Reading a Nanobody Interface, Mutation by Mutation

The target is an ArsR family transcriptional regulator from Nitrososphaerota; the sequence shown may be one domain of it. Such proteins typically bind DNA through a winged-helix fold. The binder is a nanobody, a single antibody domain that makes most of its contacts through three loops, CDR1, CDR2 and CDR3. Everything below, structures and binding changes alike, is a computational model's prediction; none of it has been observed in an experiment.

Target sequence: MYVGNILAILDKKKSKENINDVYETVYVATHPTRLNILIRLESGKVYASKLEEMINVDRKIISFHLSKLEKAGLVASEYGLMTSKTRPMAVRYYSLTTEGEKMVKKLKSILSD
Starting nanobody: DVQLVESGGGLVQAGGSLGLSCAASGTLFDDYVMGWYRQAPGKQREMVATSFPDGSTYYADSAKGRFTISRDNAKNTVYLQMNSLKPEDTAVYYCNYGPEDDPDGDGSYWGQGTQVTVSS

Predicted starting complex, target first:
Amino acid sequence: MYVGNILAILDKKKSKENINDVYETVYVATHPTRLNILIRLESGKVYASKLEEMINVDRKIISFHLSKLEKAGLVASEYGLMTSKTRPMAVRYYSLTTEGEKMVKKLKSILSD
Amino acid sequence: DVQLVESGGGLVQAGGSLGLSCAASGTLFDDYVMGWYRQAPGKQREMVATSFPDGSTYYADSAKGRFTISRDNAKNTVYLQMNSLKPEDTAVYYCNYGPEDDPDGDGSYWGQGTQVTVSS
């Protein structure tokens, strides 16, 4: 069997693995609360209690779903200073990753159909 | 309510080191943030370092590489080790305690402050 045939087989396996990864990521992204979080994050980074206010879902539930979204690579967090308050505070901000942005665009395209 | 007891302030020469501590007691939150802030005369209070419940830390640019925040959850105590001190670090240092998940809320507490003076 030629080296070219081996490379074709490896490319085929890579394509299958990518499909399985996309399926798992879509499954995570399509939960009603997680999808709502993703859509809200399109407007910019936010902290958990702000998402609680926006979505009207308890902060502990929001934090659970943010953990799932982070593990799936759709959301990332960073620490920053909230300077708009009279008491400056360091907070954990959540934002979409590049993959999260792509996923939201894909899902919105499907839903608009 | 929460009580904060700060200690460790004082006078130190430039280039020296100083350690601060702050113990929290009372009706404590399950998930709380503790941190150090400072206010020099004529300046606004600024964040120096923050310790989050998951062990993560956040530092102001002025503190990075020189200051280390740590916490002992068993004692509900936060520490600030300050090395390579400069006269610009002269300020009243305040301990802060509050909930991690509600930074907009009114649930944070402040210590009375401890003076740190760095002589040139």

Numbering simply runs along each chain, so it differs from standard antibody schemes. The site on the target combines helix residues such as Ala48, Arg59 and Lys60, strand residues such as Tyr79, Met82 and Ala90, and loop residues such as Lys85 and Arg87. It is therefore a mixture of greasy surface and positive charge. The starting nanobody has no reliable predicted placement on it. Each mutant is built on the template, meaning the best design so far, and replaces it only if predicted to bind better.

How would you classify the effect of Asp54Asn, in CDR2, on binding to the target: increased, decreased or unchanged? Increased, according to the prediction, so Asn54 enters the template. Asn54 is modelled with a hydrogen bond to the target's Tyr79. What Asp54 did beforehand is unknown, because the start has no dependable pose. Asparagine is close to aspartate in size but uncharged, and that neutrality may suit this spot better.

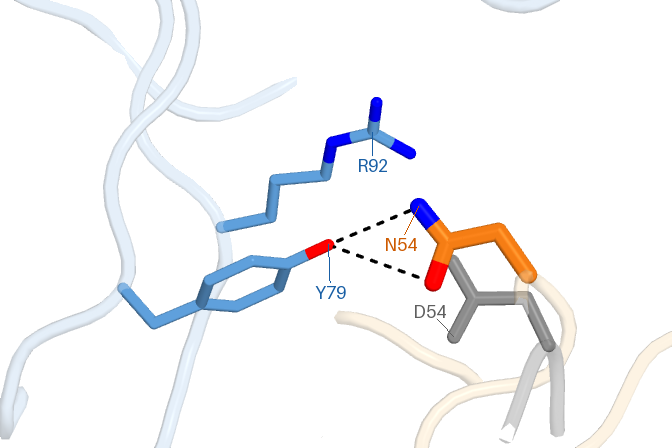
Asp54Asn beside the target's Tyr79 and Arg92, with the old side chain in gray, the new one in orange and the target in blue. These views use one predicted model apiece and draw its polar contacts as dashes; the discussion ignores those that don't recur across predictions.

Is the mutant carrying Asp104Gly and Gly105Asp, neighbors in CDR3, predicted to strengthen or weaken binding? Predicted to weaken it, so the template stays. There, Asp104 forms a salt bridge with the target's Lys85, while Gly105 has no lasting contact. The mutant's own pose is uncertain. Glycine has no charge to offer Lys85, which probably hurts, and an acid one position along evidently doesn't make up for it.

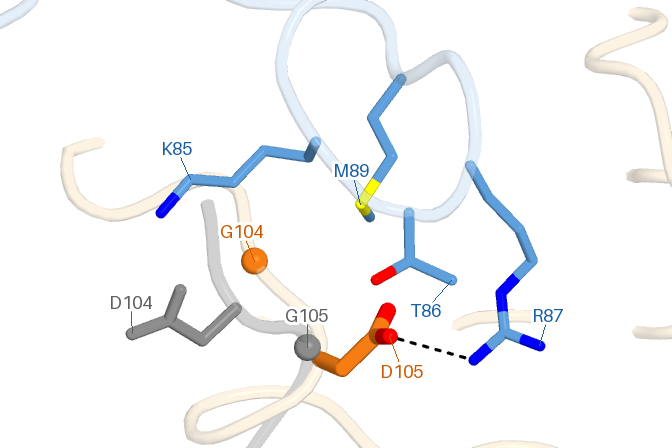
Asp104Gly and Gly105Asp near the target's Lys85, Arg87 and Met89.

Suppose you are deciding whether to order the mutant with Asn54Asp and Asp104Tyr. Does it bind better or worse than the template? Worse, by prediction. The first mutation restores the original CDR2 aspartate in place of the asparagine that bonds to the target's Tyr79. The second swaps the CDR3 acid facing the target's Lys85 for a neutral aromatic ring. Loss of that charge may contribute, but the two mutations can't be separated, and the mutant has no trustworthy pose.

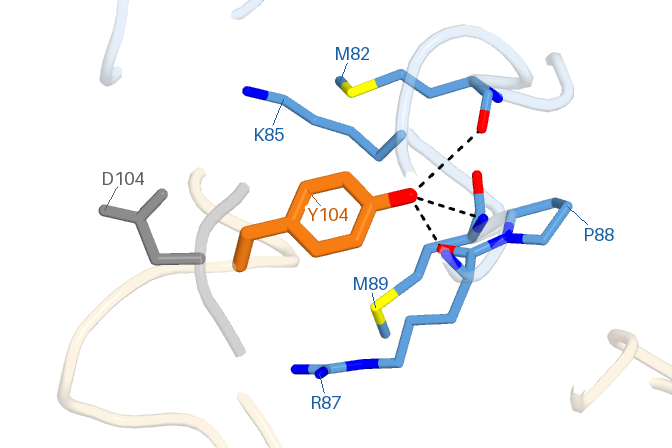
Asp104Tyr near the target's Met82, Lys85 and Arg87.

What is the expected outcome of Phe52Asp, in CDR2, together with Pro103Tyr, in CDR3? Probably diminished binding. In the template, Phe52 lies against the target's Tyr79, Ala90 and Val91, and Pro103 sits against Tyr47 and Met82 while its backbone hydrogen-bonds to Lys85. No clear placement emerges for the mutant. A charged aspartate is a poor match for the greasy surface that Phe52 covers, a likely part of the problem, though the pair was only tested together.

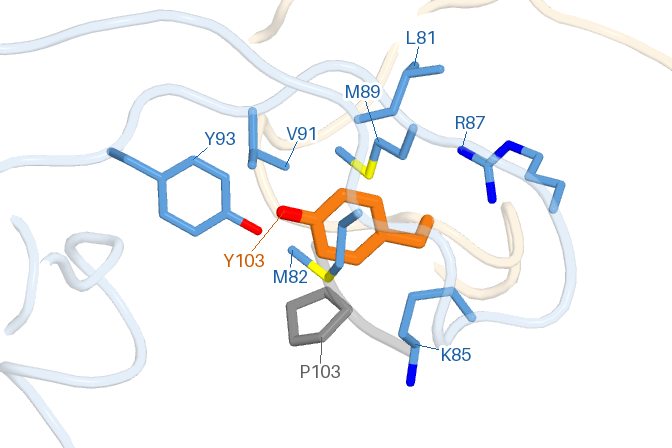
Pro103Tyr, laid onto the earlier design's pose, near the target's Met82, Lys85 and Val91.

Does the mutant with Asn54Trp and Asp101Trp bind the target more tightly than the template does? No, far less tightly, the model predicts. Asn54 had its hydrogen bond to the target's Tyr79, and Asp101, in CDR3, had a salt bridge with Arg59. Tryptophan is much bulkier than either residue and carries no charge for Arg59. Either change could be costly, and without a settled pose the blame can't be divided.

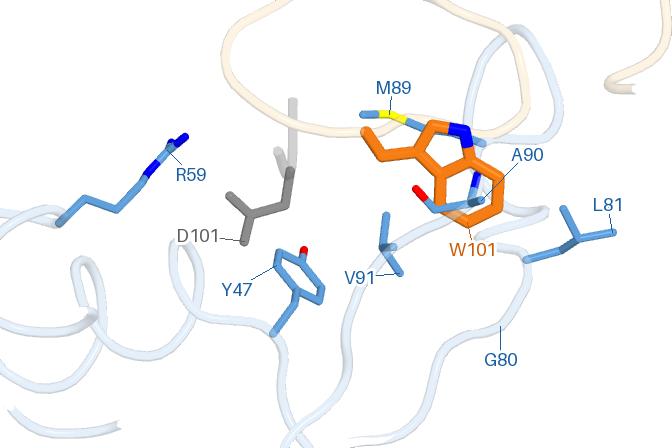
Asp101Trp, laid onto the earlier design's pose, near the target's Arg59, Leu81 and Ala90.

Classify the effect of Asp104Leu, on its own, on binding: increased, decreased or unchanged? Strongly decreased, in the model's estimate. This single mutation removes the acid that pairs with the target's Lys85 and puts a greasy side chain there. The lost charge pairing is the likeliest reason, although the mutant's contacts can't be read with confidence.

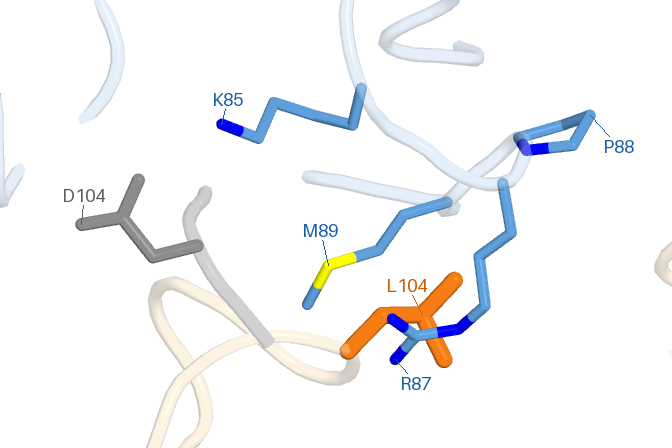
Asp104Leu, laid onto the earlier design's pose, near the target's Lys85, Arg87 and Pro88.

Is the Ser56Asn, Asp101Leu mutant predicted to strengthen or weaken binding? Neither; predicted binding stays about the same, and the template is kept. Ser56, in CDR2, gives up its hydrogen bond and packing with the target's Tyr79, and Asn56 finds no stable partner. At 101, the salt bridge with Arg59 gives way to packing and a backbone-to-backbone hydrogen bond with Ala90. The whole nanobody also shifts: Asp31 gains a salt bridge with the target's Arg92, while Asn54 loses Tyr79. Gains and losses plausibly cancel.

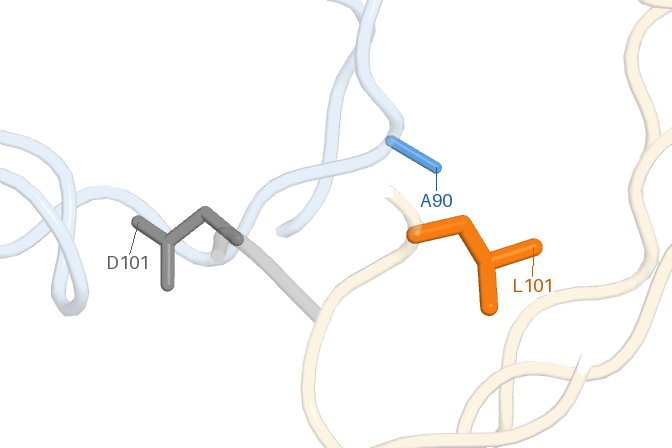
Asp101Leu near the target's Ala90, with the old binder laid onto the new pose.

If you were choosing whether to order Asp101Ser, would you expect it to bind better or worse than the template? Worse, by prediction. Asp101 pairs with the target's Arg59. Serine is small and uncharged, so it can neither form that salt bridge nor cover much greasy surface, which may be why it falls short. The mutant's pose is not dependable.

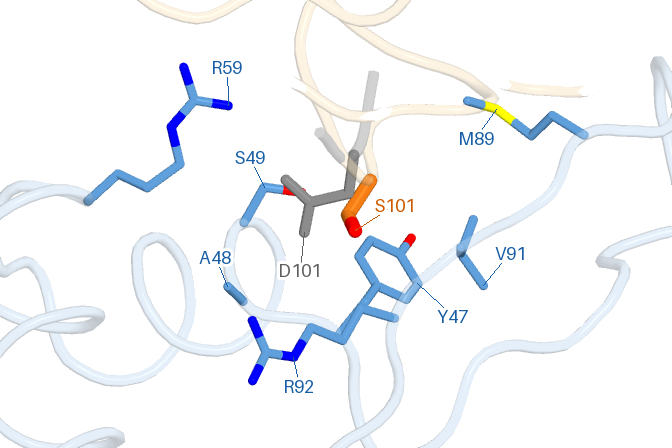
Asp101Ser near the target's Ala48, Ser49 and Arg59.

What binding outcome is expected from Gly107Asp and Ser108Asp, side by side in CDR3? Probably improved binding, and both join the template. The contacts explain little. Gly107 touched nothing lastingly and Ser108 only grazed the target's Arg87; neither new aspartate shows a steady contact, though Asp104 now also rests against Tyr47. Extra negative charge near a positive surface may help at a distance.

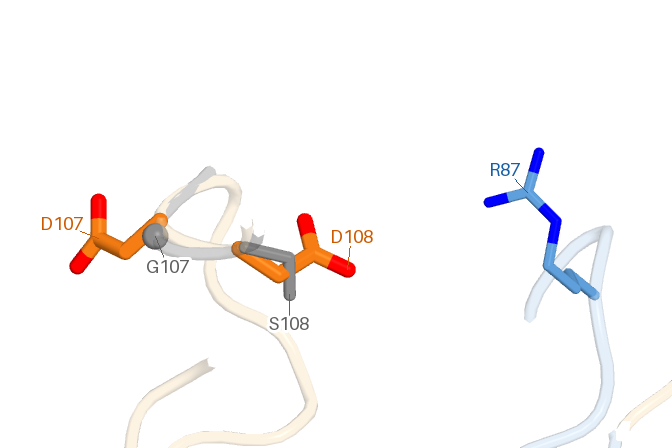
Gly107Asp and Ser108Asp near the target's Arg87.

Does the Thr50Ala mutant, changed in CDR2, bind more tightly than the template? No, just as tightly, according to the prediction, so Thr50 stays. Thr50 packs against the target's Ala90, and the smaller Ala50 hardly reaches it. The nanobody's Met47 takes up contact with Ala90, while Ser56 loses its hydrogen bond to Tyr79 and Tyr58 loses packing on Tyr79 and Ala90. These shifts seem to balance out.

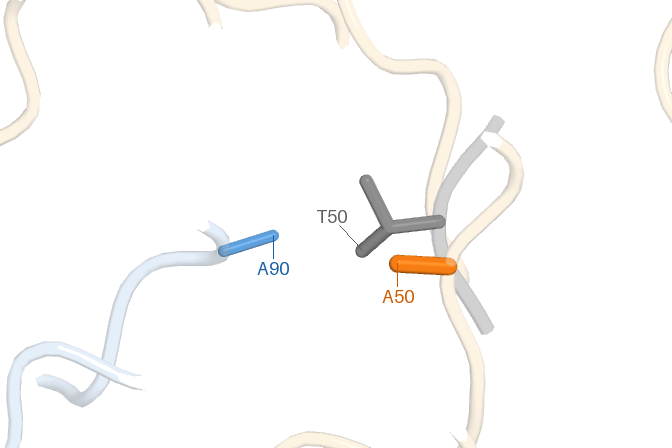
Thr50Ala near the target's Ala90.

How does Phe52Tyr with Pro103Thr affect binding: increased, decreased or unchanged? Sharply decreased, as modelled. Phe52 covers the target's Tyr79, Ala90 and Val91; Pro103 nestles among Tyr47, Met82, Met89 and Val91. Both replacements add a polar hydroxyl where the surroundings are largely greasy, a plausible cost. Which one matters more is unresolved, as is the mutant's pose.

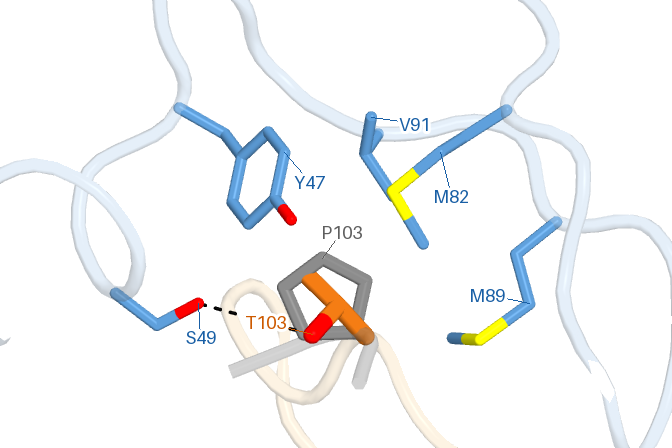
Pro103Thr near the target's Tyr47, Met82 and Val91.

Is the mutant with Ser56Gly and Asp104Leu predicted to strengthen or weaken binding? Predicted to strengthen it, so Gly56 and Leu104 are carried forward. Gly56 keeps only a trace of Ser56's contact with the target's Tyr79. Asp104 had been bonding to Tyr47 and, through its backbone, to Lys85; Leu104 packs on Tyr47, Met82 and Lys85 instead. Leucine failed at 104 in an earlier template, where the aspartate held a salt bridge with Lys85. This later template no longer shows that bridge, so there may be less to lose. Glycine's share is unknown.

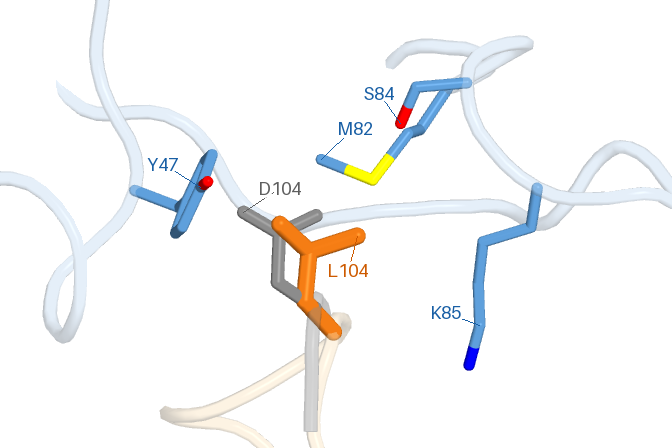
Asp104Leu near the target's Tyr47, Met82 and Lys85.

Would you order Phe52Glu, expecting it to bind better or worse than the template? Far worse, the model predicts. Phe52 now packs on the target's Tyr79, Ala90, Val91 and Arg92. Glutamate could in principle attract Arg92, but it swaps an aromatic ring for a charge against a mostly greasy patch, which probably accounts for the loss. No reliable pose shows where it goes.

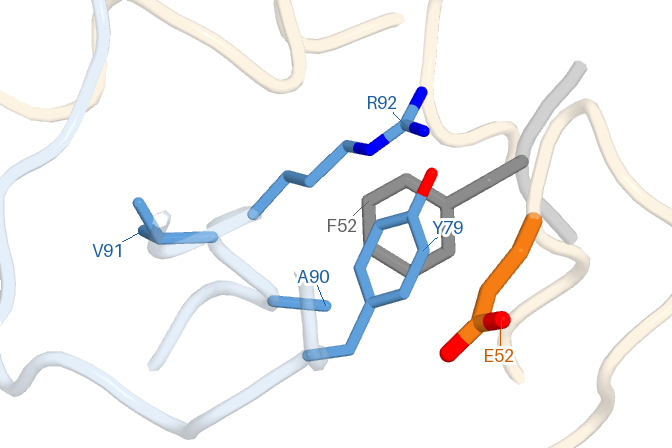
Phe52Glu near the target's Tyr79, Ala90, Val91 and Arg92.

What is the expected outcome of Pro53Ser, next door in CDR2? Probably improved binding, and Ser53 joins the template. Pro53 has no lasting contact with the target, and Ser53 merely brushes Arg92. That is too little to explain the gain, so the cause stays open.

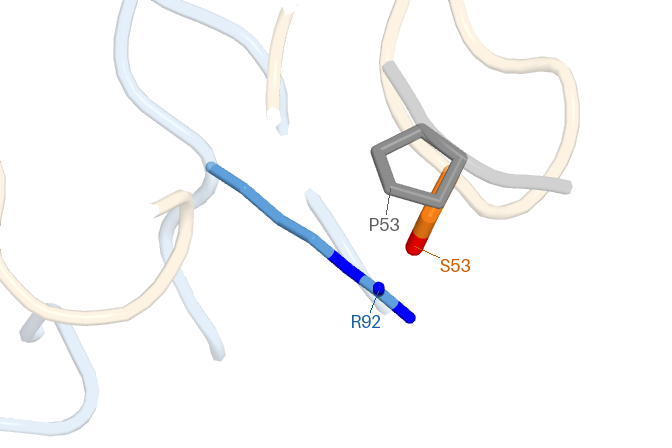
Pro53Ser near the target's Arg92.

Does the mutant with Tyr58Ile, in CDR2, and Pro103Ile bind more tightly than the template? No, far less tightly, by prediction. Ile58 still packs on the target's Tyr79 and Gly80 but loses Leu81 and Ala90; Ile103 loses Met89. Nearby, Asp101 and Asp102 give up their hydrogen bonds to Ser49. Isoleucine is greasy but smaller than tyrosine, which may explain the reduced coverage at 58. The pair can't be untangled.

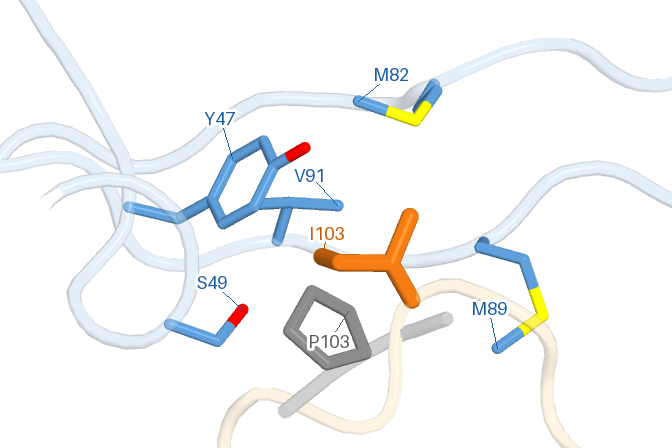
Pro103Ile near the target's Tyr47, Met82 and Met89.

Classify the effect of Asn54Gln plus Asp102Ser: increased, decreased or unchanged binding? Strongly decreased, as predicted. Gln54 trades the hydrogen bond with the target's Tyr79 for one with Arg92. In CDR3, Asp102 had a salt bridge with Arg59 and a hydrogen bond to Ser49, while Ser102 makes only glancing contact. Serine has no charge for Arg59, a likely cost, but the longer side chain at 54 may matter too.

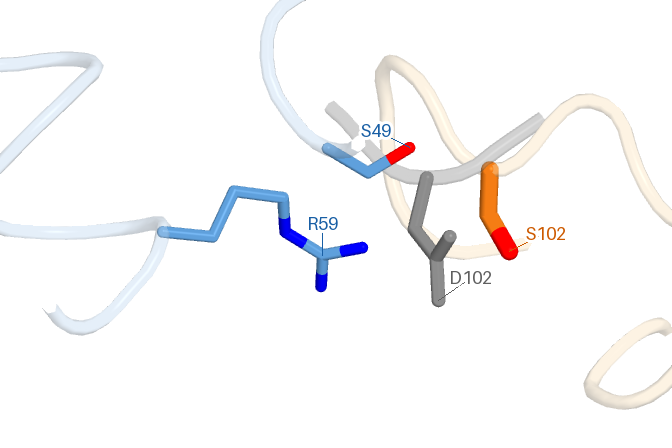
Asp102Ser near the target's Ser49 and Arg59.

Is the mutant with Val33Gln, in CDR1, and Asp101Leu predicted to strengthen or weaken binding? Predicted to strengthen it, so both enter the template. Residue 33 has no steady target contact before or after. Leu101 gives up the salt bridge with the target's Arg59 but packs on Ala48, Arg59 and Ser63, and its backbone still hydrogen-bonds to Ser49. That added greasy packing may outweigh the lost charge, especially with Asp102 still paired to Arg59. Glutamine's contribution can't be isolated.

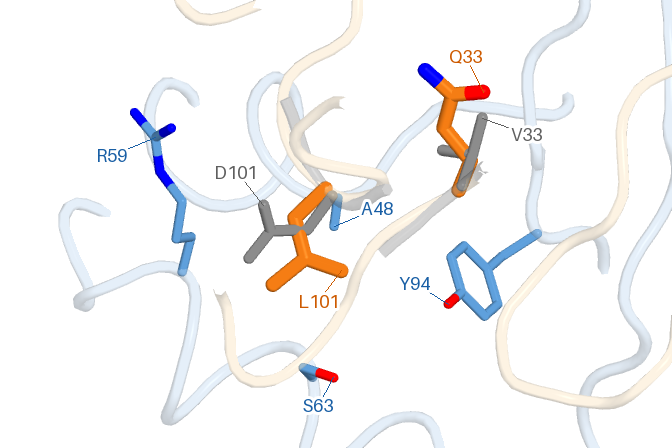
Val33Gln and Asp101Leu, with the target's Ala48, Arg59 and Ser63.

This template is the overall best, predicted to bind far better than the start and with a confident modelled interface. It carries Val33Gln, Pro53Ser, Asp54Asn, Ser56Gly, Asp101Leu, Asp104Leu, Gly107Asp and Ser108Asp.

Best design: DVQLVESGGGLVQAGGSLGLSCAASGTLFDDYQMGWYRQAPGKQREMVATSFSNGGTYYADSAKGRFTISRDNAKNTVYLQMNSLKPEDTAVYYCNYGPELDPLGDDDYWGQGTQVTVSS

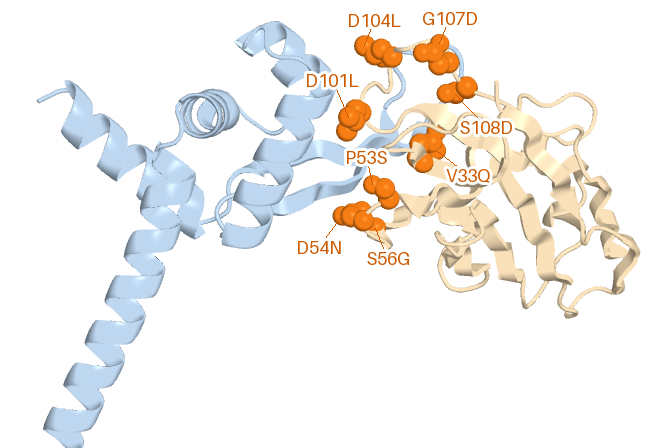
The whole complex, target in pale blue and binder in pale orange, with the side chains that differ from the start as orange spheres.

What does this target want from a binder? The predictions favor an aromatic, uncharged residue at 52, set against the target's Tyr79, Ala90, Val91 and Arg92. Glutamate alone is heavily penalized there; aspartate and even tyrosine also appear in losing pairs. At 54, asparagine is favored over aspartate for its link to Tyr79, while glutamine and tryptophan appear only in losing pairs. Tyr58 offers broad aromatic packing, and Thr50 tolerates trimming to alanine.

In CDR3, proline at 103 fits the pocket formed by Tyr47, Met82, Met89 and Val91; tyrosine, threonine and isoleucine all sit in losing pairs, so the case for keeping it is suggestive rather than proven. Asp102 is worth keeping for Arg59 and Ser49, with the same caution. Position 101 accepts leucine but not serine. Position 104 depends on context: an acid suits it when paired with Lys85, and leucine suits it once the surrounding loop has changed.

Acids around the rim match the target's positive charges: in the best model, Asp30 pairs with Lys60, Glu100 with Arg92, Asp106 with Lys85 and Asp108 with Arg87. The pattern to aim for is a greasy center with acids around it. The things to avoid are charge at position 52 and the removal of an acid from a basic partner with nothing gained in return.